# Reshaping a nanobody against an SMI1/KNR4 family protein

The target was a bacterial SMI1/KNR4 family protein: MEQLLTKTEMPEWFSYPREFLRIVEQNLLNFDPWIILEGERLRVRFGGLKKRYPNRNIIPFACREDNDDVACWDKNSRHQVIIIHDFASEGYEYVGKFDSFWDWLRTALEATIEYNE

The starting binder was a nanobody, numbered sequentially along its chain: EVQLVESGGGLVQPGGSLTLSCAASGFTVSDYDMAWYRQAPGKKRELVAGINTDGSTGYMDSVKGRFTISRDNAKNSVYLQMNSLRAEDTAVYYCATYIDRPRGSFTVLLMLWGQGTLVTVSS

Predicted starting complex, target first:
Amino acid sequence: MEQLLTKTEMPEWFSYPREFLRIVEQNLLNFDPWIILEGERLRVRFGGLKKRYPNRNIIPFACREDNDDVACWDKNSRHQVIIIHDFASEGYEYVGKFDSFWDWLRTALEATIEYNE
Amino acid sequence: EVQLVESGGGLVQPGGSLTLSCAASGFTVSDYDMAWYRQAPGKKRELVAGINTDGSTGYMDSVKGRFTISRDNAKNSVYLQMNSLRAEDTAVYYCATYIDRPRGSFTVLLMLWGQGTLVTVSS
């Protein structure tokens, strides 16, 4: 099973940001409590999100291990990352956004640091 | 120092009711989207209910119609009214929010949890 979504698996509008691919290539996948989704977990989560939020066009790339929150790219959010409460009622799932993958990564790293303080 | 403190957990029979409280200090609850999560043994924490800054609320499907989240800005507190309790509602309940923190030229969004309060539904 491929580590990330393949071209046939991903929607036509989506391609992975280059900065994300660099992080994955460097094997920087665990920012506890955030982890990068890969393989079967990525596909199960992607399929589940399409069922639970059919009116969103989102691609998950990371999830929290301590709850059901997910970081996603959104079709209408130009390189932005959104965080959603997965399994929330439709319309309540939105948590926040970041202007870039780098901005989300800063948050993920700070969460890792806070966990160890 | 920012802090959330949950209270109100206990032992209750199926069909019973319980009100959980979450007192915040170090920040104003009305400025943040607030949530209740719960964690049963061996499972990760799952979202139960949320209340946005504009007052709108959301619930997981299994608790809709039974649980009500509310906010009292004067007491800087959030509540979870739980009615028609079932055995599967047994868990440690946590109050939580993503709180923004400045870090020099950027801002991070960190999850703040309380210590949790245990709810046991058993006959």

All structures and binding effects described here were inferred by computation, and none was measured.

## The binder's CDR3 and CDR2 loops

The first mutant combined Y98→G and L110→D in CDR3, and it scored below the starting design. The binder's Y98 had hydrogen-bonded to target D69 and rested against D69 and V95, while its L110 lay on the target's helical residues E110 and A111. The mutant could not be placed reliably. Glycine removed a ring and aspartate brought a negative charge toward a glutamate, so either mutation could have hurt.

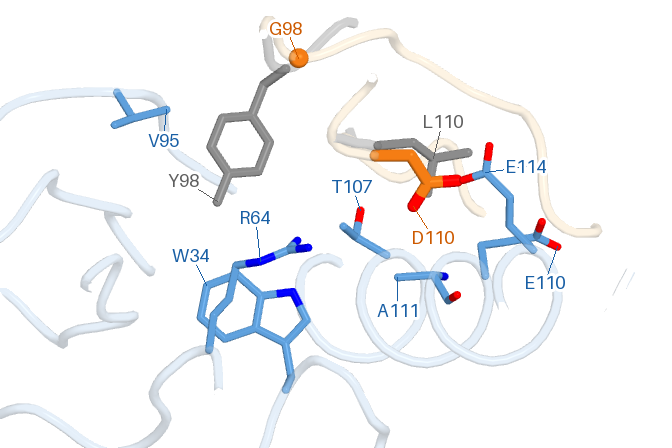
Y98→G and L110→D overlaid on the earlier design's pose near target V95, E110 and A111, with old side chains gray, new ones orange and target residues blue. Only one of the repeated predictions is pictured each time, with dashes for its possible hydrogen bonds; the text follows the consensus of the predictions, so the two can differ.

Pairing G58→F in CDR2 with L110→H was predicted to destabilize the complex severely. The binder's G58 had only grazed target Y92, and the model now found no convincing arrangement. A phenyl ring may have been too bulky there, or histidine too polar to replace leucine on the target helix.

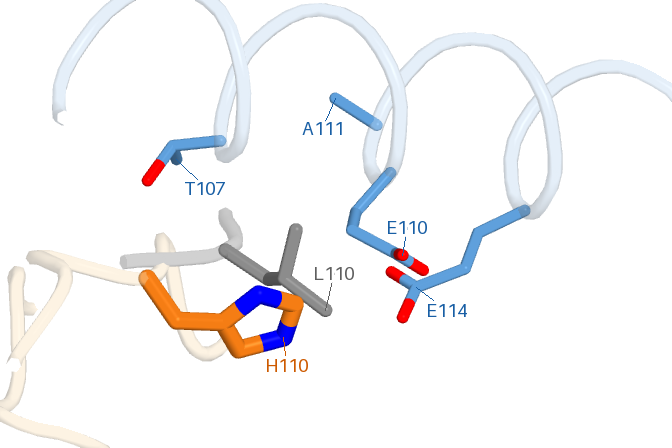
L110→H beside target T107, E110, A111 and E114.

N52→V, in CDR2, left the prediction essentially unchanged. Asparagine had leaned on target Y92, whereas the short, branched valine hardly reached it. Elsewhere, the binder's L110 gained contact with target E114, and its K44 lost a hydrogen bond to the backbone of target N67 and a salt bridge to target D68. The mutation was not kept.

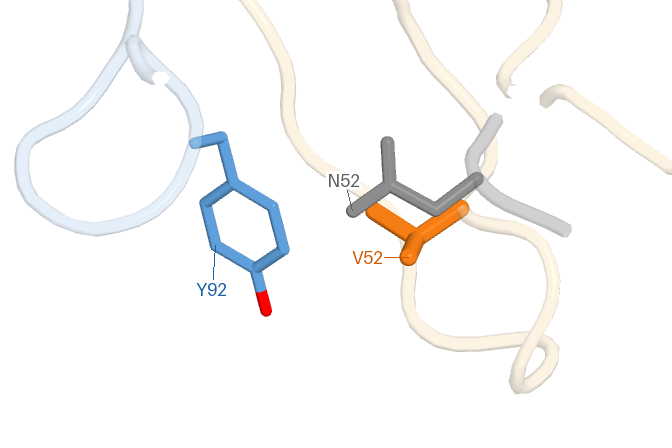
N52→V next to target Y92.

With Y98→F alone, the nanobody was far less likely to bind, by the model, and had no dependable placement. Phenylalanine keeps tyrosine's ring but lacks the hydroxyl that had bonded to D69, on a target strand. That hydrogen bond was probably important, since a carboxylate is costly to cover without a polar partner.

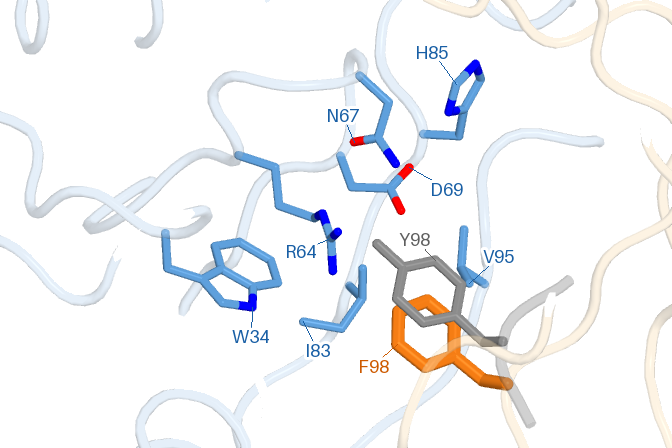
Y98→F among target D69, I83, H85 and V95.

The CDR2 mutations G50→A and Y59→T together scored level with the starting design, which remained the best design so far. Position 50 lost its faint contact with target Y92. At position 59, threonine kept a hydrogen bond from its backbone to target S89, although the bond between the two backbones disappeared. Main-chain bonds need no particular side chain, which may explain the tolerance.

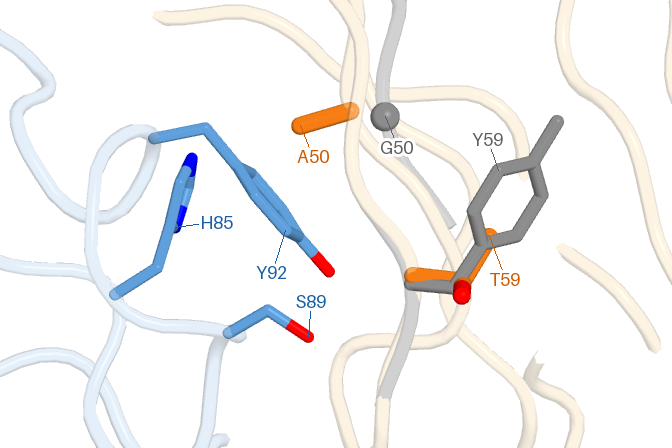
G50→A and Y59→T with target H85, S89 and Y92.

## Around target R64 and R106

M111→L, in CDR3, was predicted to stabilize the complex, and this mutant became the best design so far. Both side chains packed against target R64, and the only other difference was the loss of the hydrogen bond from binder K44 to the backbone of target N67. These contacts do not explain the gain, though the less flexible leucine may have settled more easily against arginine's hydrocarbon stem.

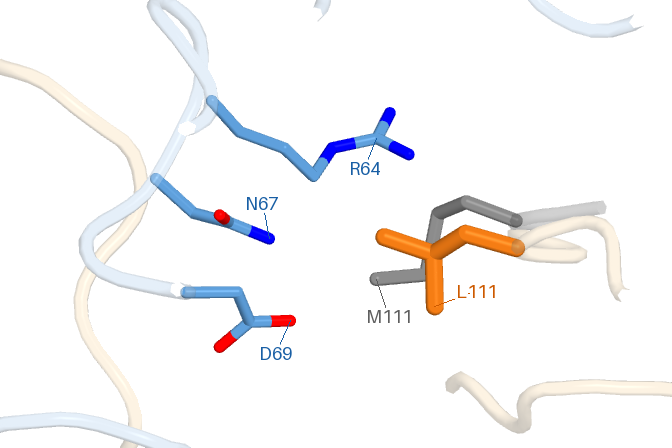
M111→L beside target R64, N67 and D69.

The next mutant changed all three binding loops, with D33→F, G58→Y and F106→E, and scored far below the best design so far. The binder's D33 and G58 had only brushed target V95 and Y92, respectively, while its F106 had lain against target R106. Glutamate might in principle pair with that arginine, but no trustworthy structure emerged. The lost ring and the two added ones were all plausible causes.

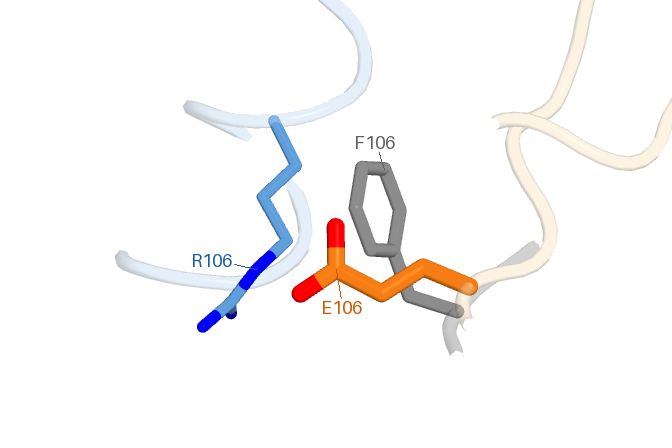
F106→E near target R106, overlaid on the earlier design's pose.

Introducing S56→M and L111→F made binding much less likely, by the model. The binder's S56 had been at the fringe of target Y92, and its L111 against target R64. The mutant's position was uncertain. A rigid ring may not have fitted where methionine and leucine did, but the CDR2 mutation could also have contributed.

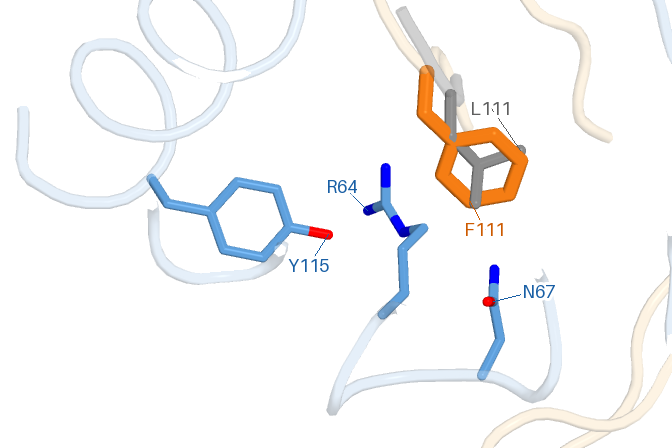
L111→F with target R64, N67 and Y115.

On its own, F106→Y made no appreciable difference to the prediction and was not carried forward. Either ring packed against target R106. Aromatic faces commonly lie well against arginine, and the extra hydroxyl seemed to add little here.

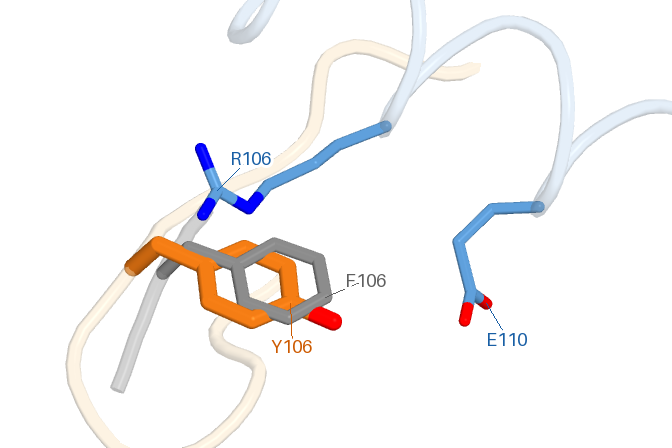
F106→Y beside target R106 and E110.

## CDR2 and the target loop around S89 and Y92

A mutant carrying N52→K, Y59→W and T107→Y scored above the best design so far and replaced it. In the preceding design, binder N52 had only skimmed target Y92, and the longer lysine now packed against it. The binder's W59 kept a backbone hydrogen bond to target S89 and added one between the two backbones, while its Y107, like the threonine before it, scarcely met target T107. The new contacts pointed to CDR2, but no mutation was tested separately.

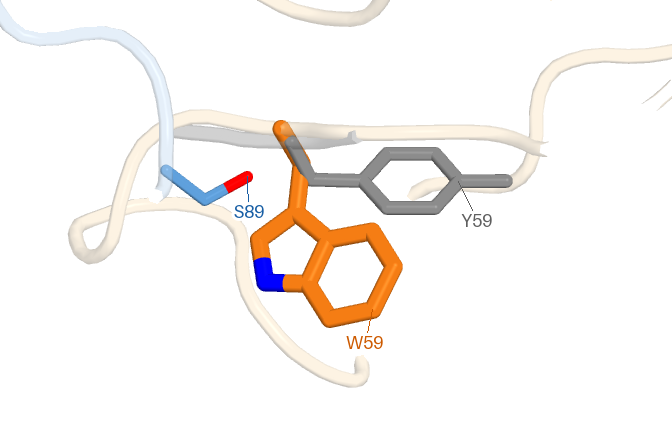
Y59→W next to target S89.

Together, K52→N, W59→Y and L111→G were predicted to destabilize the complex greatly. The replaced residues had engaged target Y92, S89 and R64, respectively, and the model could no longer settle on a binding position. Because asparagine and tyrosine had been tolerated in earlier designs, losing the side chain at binder position 111 was the likeliest cause, although it was not isolated.

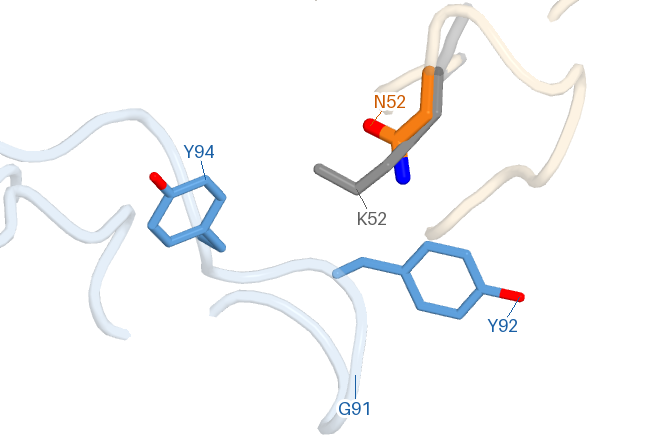
K52→N near target G91, Y92 and Y94, overlaid on the earlier design's pose.

Combining T57→L with F106→Y made the nanobody more likely to bind, by the model, and both mutations were kept. Binder position 57 gave up a backbone hydrogen bond to target Y92 for light contact with S89 and Y92, while the binder's framework residue L47 gained packing on that same tyrosine. The binder's Y106 stayed against target R106. Since F106→Y alone had been neutral earlier, the gain may have come from L57 or from the combination.

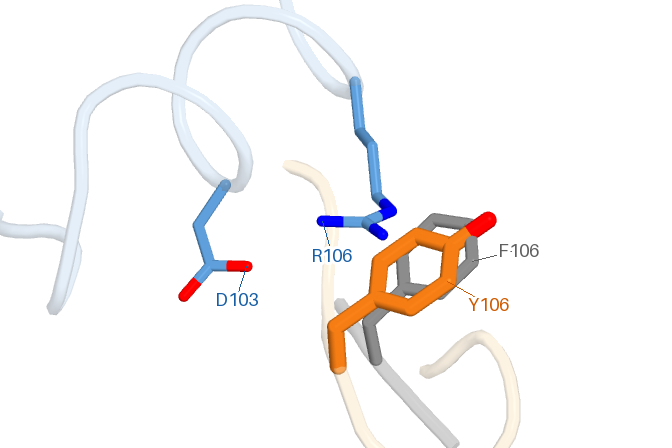
F106→Y with target D103 and R106.

## The target helix and the rim of the interface

The mutant with Y106→F and V108→S scored below the best design so far. The ring at binder position 106 still met target R106. However, valine had spanned R106, T107 and E110 on the target helix, and serine reached only the last two. As the ring swap had mattered little before, the smaller, more polar side chain at binder position 108 was the more probable cause.

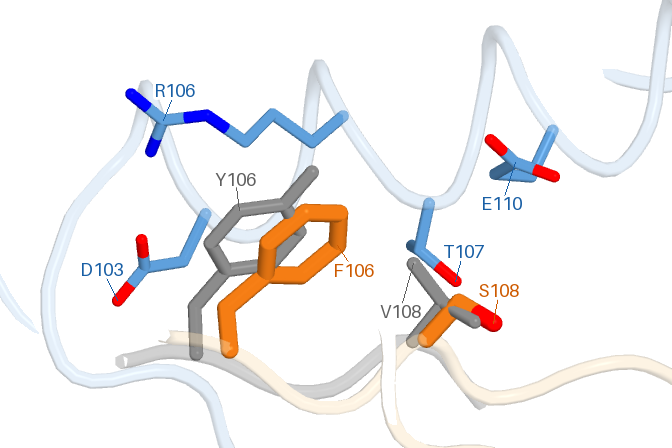
V108→S and Y106→F along target D103, R106, T107 and E110.

L109→Y was predicted to destabilize the complex. Like leucine, tyrosine packed against target F98 and made a backbone hydrogen bond to target T107. Meanwhile, the binder's Y98 exchanged contact with target H85 for contact with target I83. The larger residue may have nudged that sensitive tyrosine, though its own contacts offered no explanation.

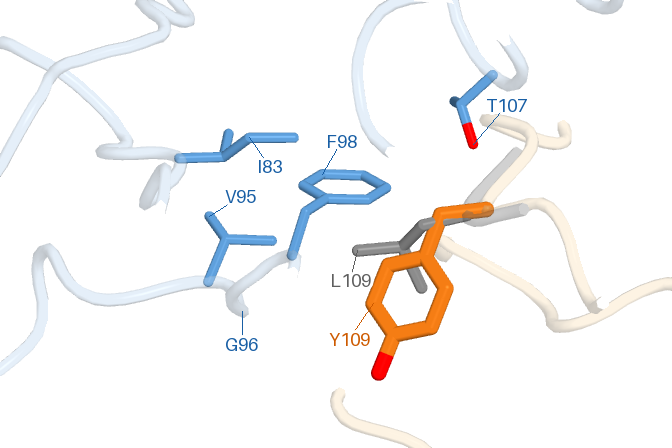
L109→Y among target I83, V95, F98 and T107.

With L57→Y and L110→R, the nanobody was less likely to bind, by the model. The binder's Y57 regained the backbone hydrogen bond to target Y92, and its K52 bonded to the backbone of target G91. The new arginine formed a salt bridge with target E114 but lost leucine's packing on target E110 and A111. Polar bonds compete with water, so these may not have repaid the lost nonpolar contact. Removing L57 could also have mattered.

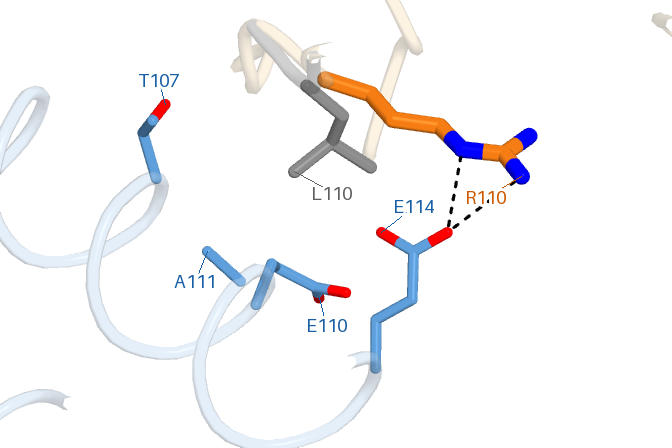
L110→R beside target T107, E110, A111 and E114.

S56→I in CDR2 and P102→R in CDR3 were together predicted to stabilize the complex, and both were kept. Neither original residue had held a consistent contact. Isoleucine just reached target G91 and Y92, and arginine found no lasting partner, so the contacts leave the gain unexplained. Altered loop flexibility or longer-range attraction to the acidic target were possibilities.

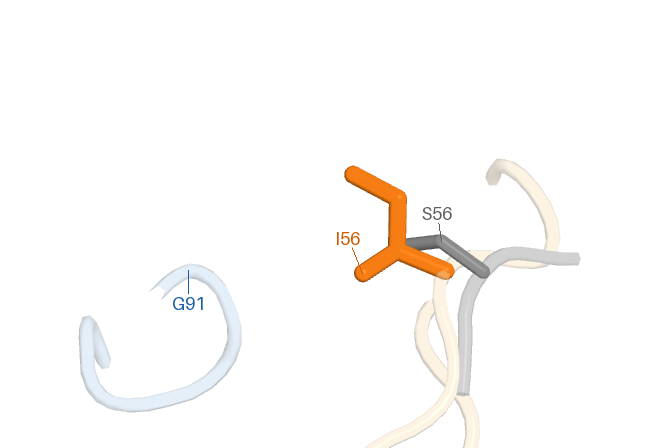
S56→I near target G91.

## The interface as a whole

That mutant was the best design overall, scoring far above the start with a confidently modelled interface. It carried N52→K, S56→I, T57→L, Y59→W, P102→R, F106→Y, T107→Y and M111→L.

Its sequence was: EVQLVESGGGLVQPGGSLTLSCAASGFTVSDYDMAWYRQAPGKKRELVAGIKTDGILGWMDSVKGRFTISRDNAKNSVYLQMNSLRAEDTAVYYCATYIDRRRGSYYVLLLLWGQGTLVTVSS

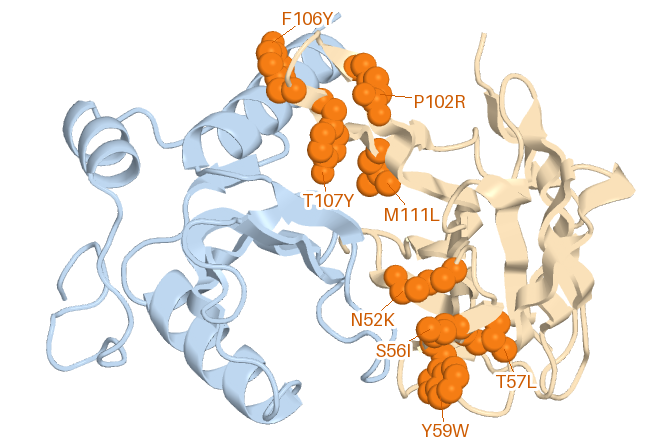
The whole final complex, with the target pale blue, the binder pale orange and the side chains that differ from the start as orange spheres.

In the binder's CDR3, the predictions favor a tyrosine at 98 that can hydrogen-bond to target D69, and an aromatic ring at 106 against target R106. They also favor a run of moderately sized aliphatic residues: V108 and L110 on the target helix, L109 on target F98, and L111 on target R64. The binder's R103 adds a salt bridge to target E110, though this position was never varied.

In CDR2, the favored design lays K52 against target Y92, with hydrogen bonds to the backbone of target Y92 and Y94, and pairs the backbone of W59 with target S89. The framework contributes too, although it went untested: binder Y37 and L47 meet target H85, binder K44 pairs with target D68, and binder R45 bonds backbone to backbone with target D66.

The predictions argue most directly against removing the hydroxyl at binder position 98 or putting tyrosine at 109. With less certainty, because these mutations came in combinations, they disfavor large rings at binder position 58, serine at 108, polar or charged residues at 110, and either glycine or phenylalanine at 111. Overall, they favor close nonpolar fit around a few well-placed hydrogen bonds, and give little reason to trade that fit for another salt bridge.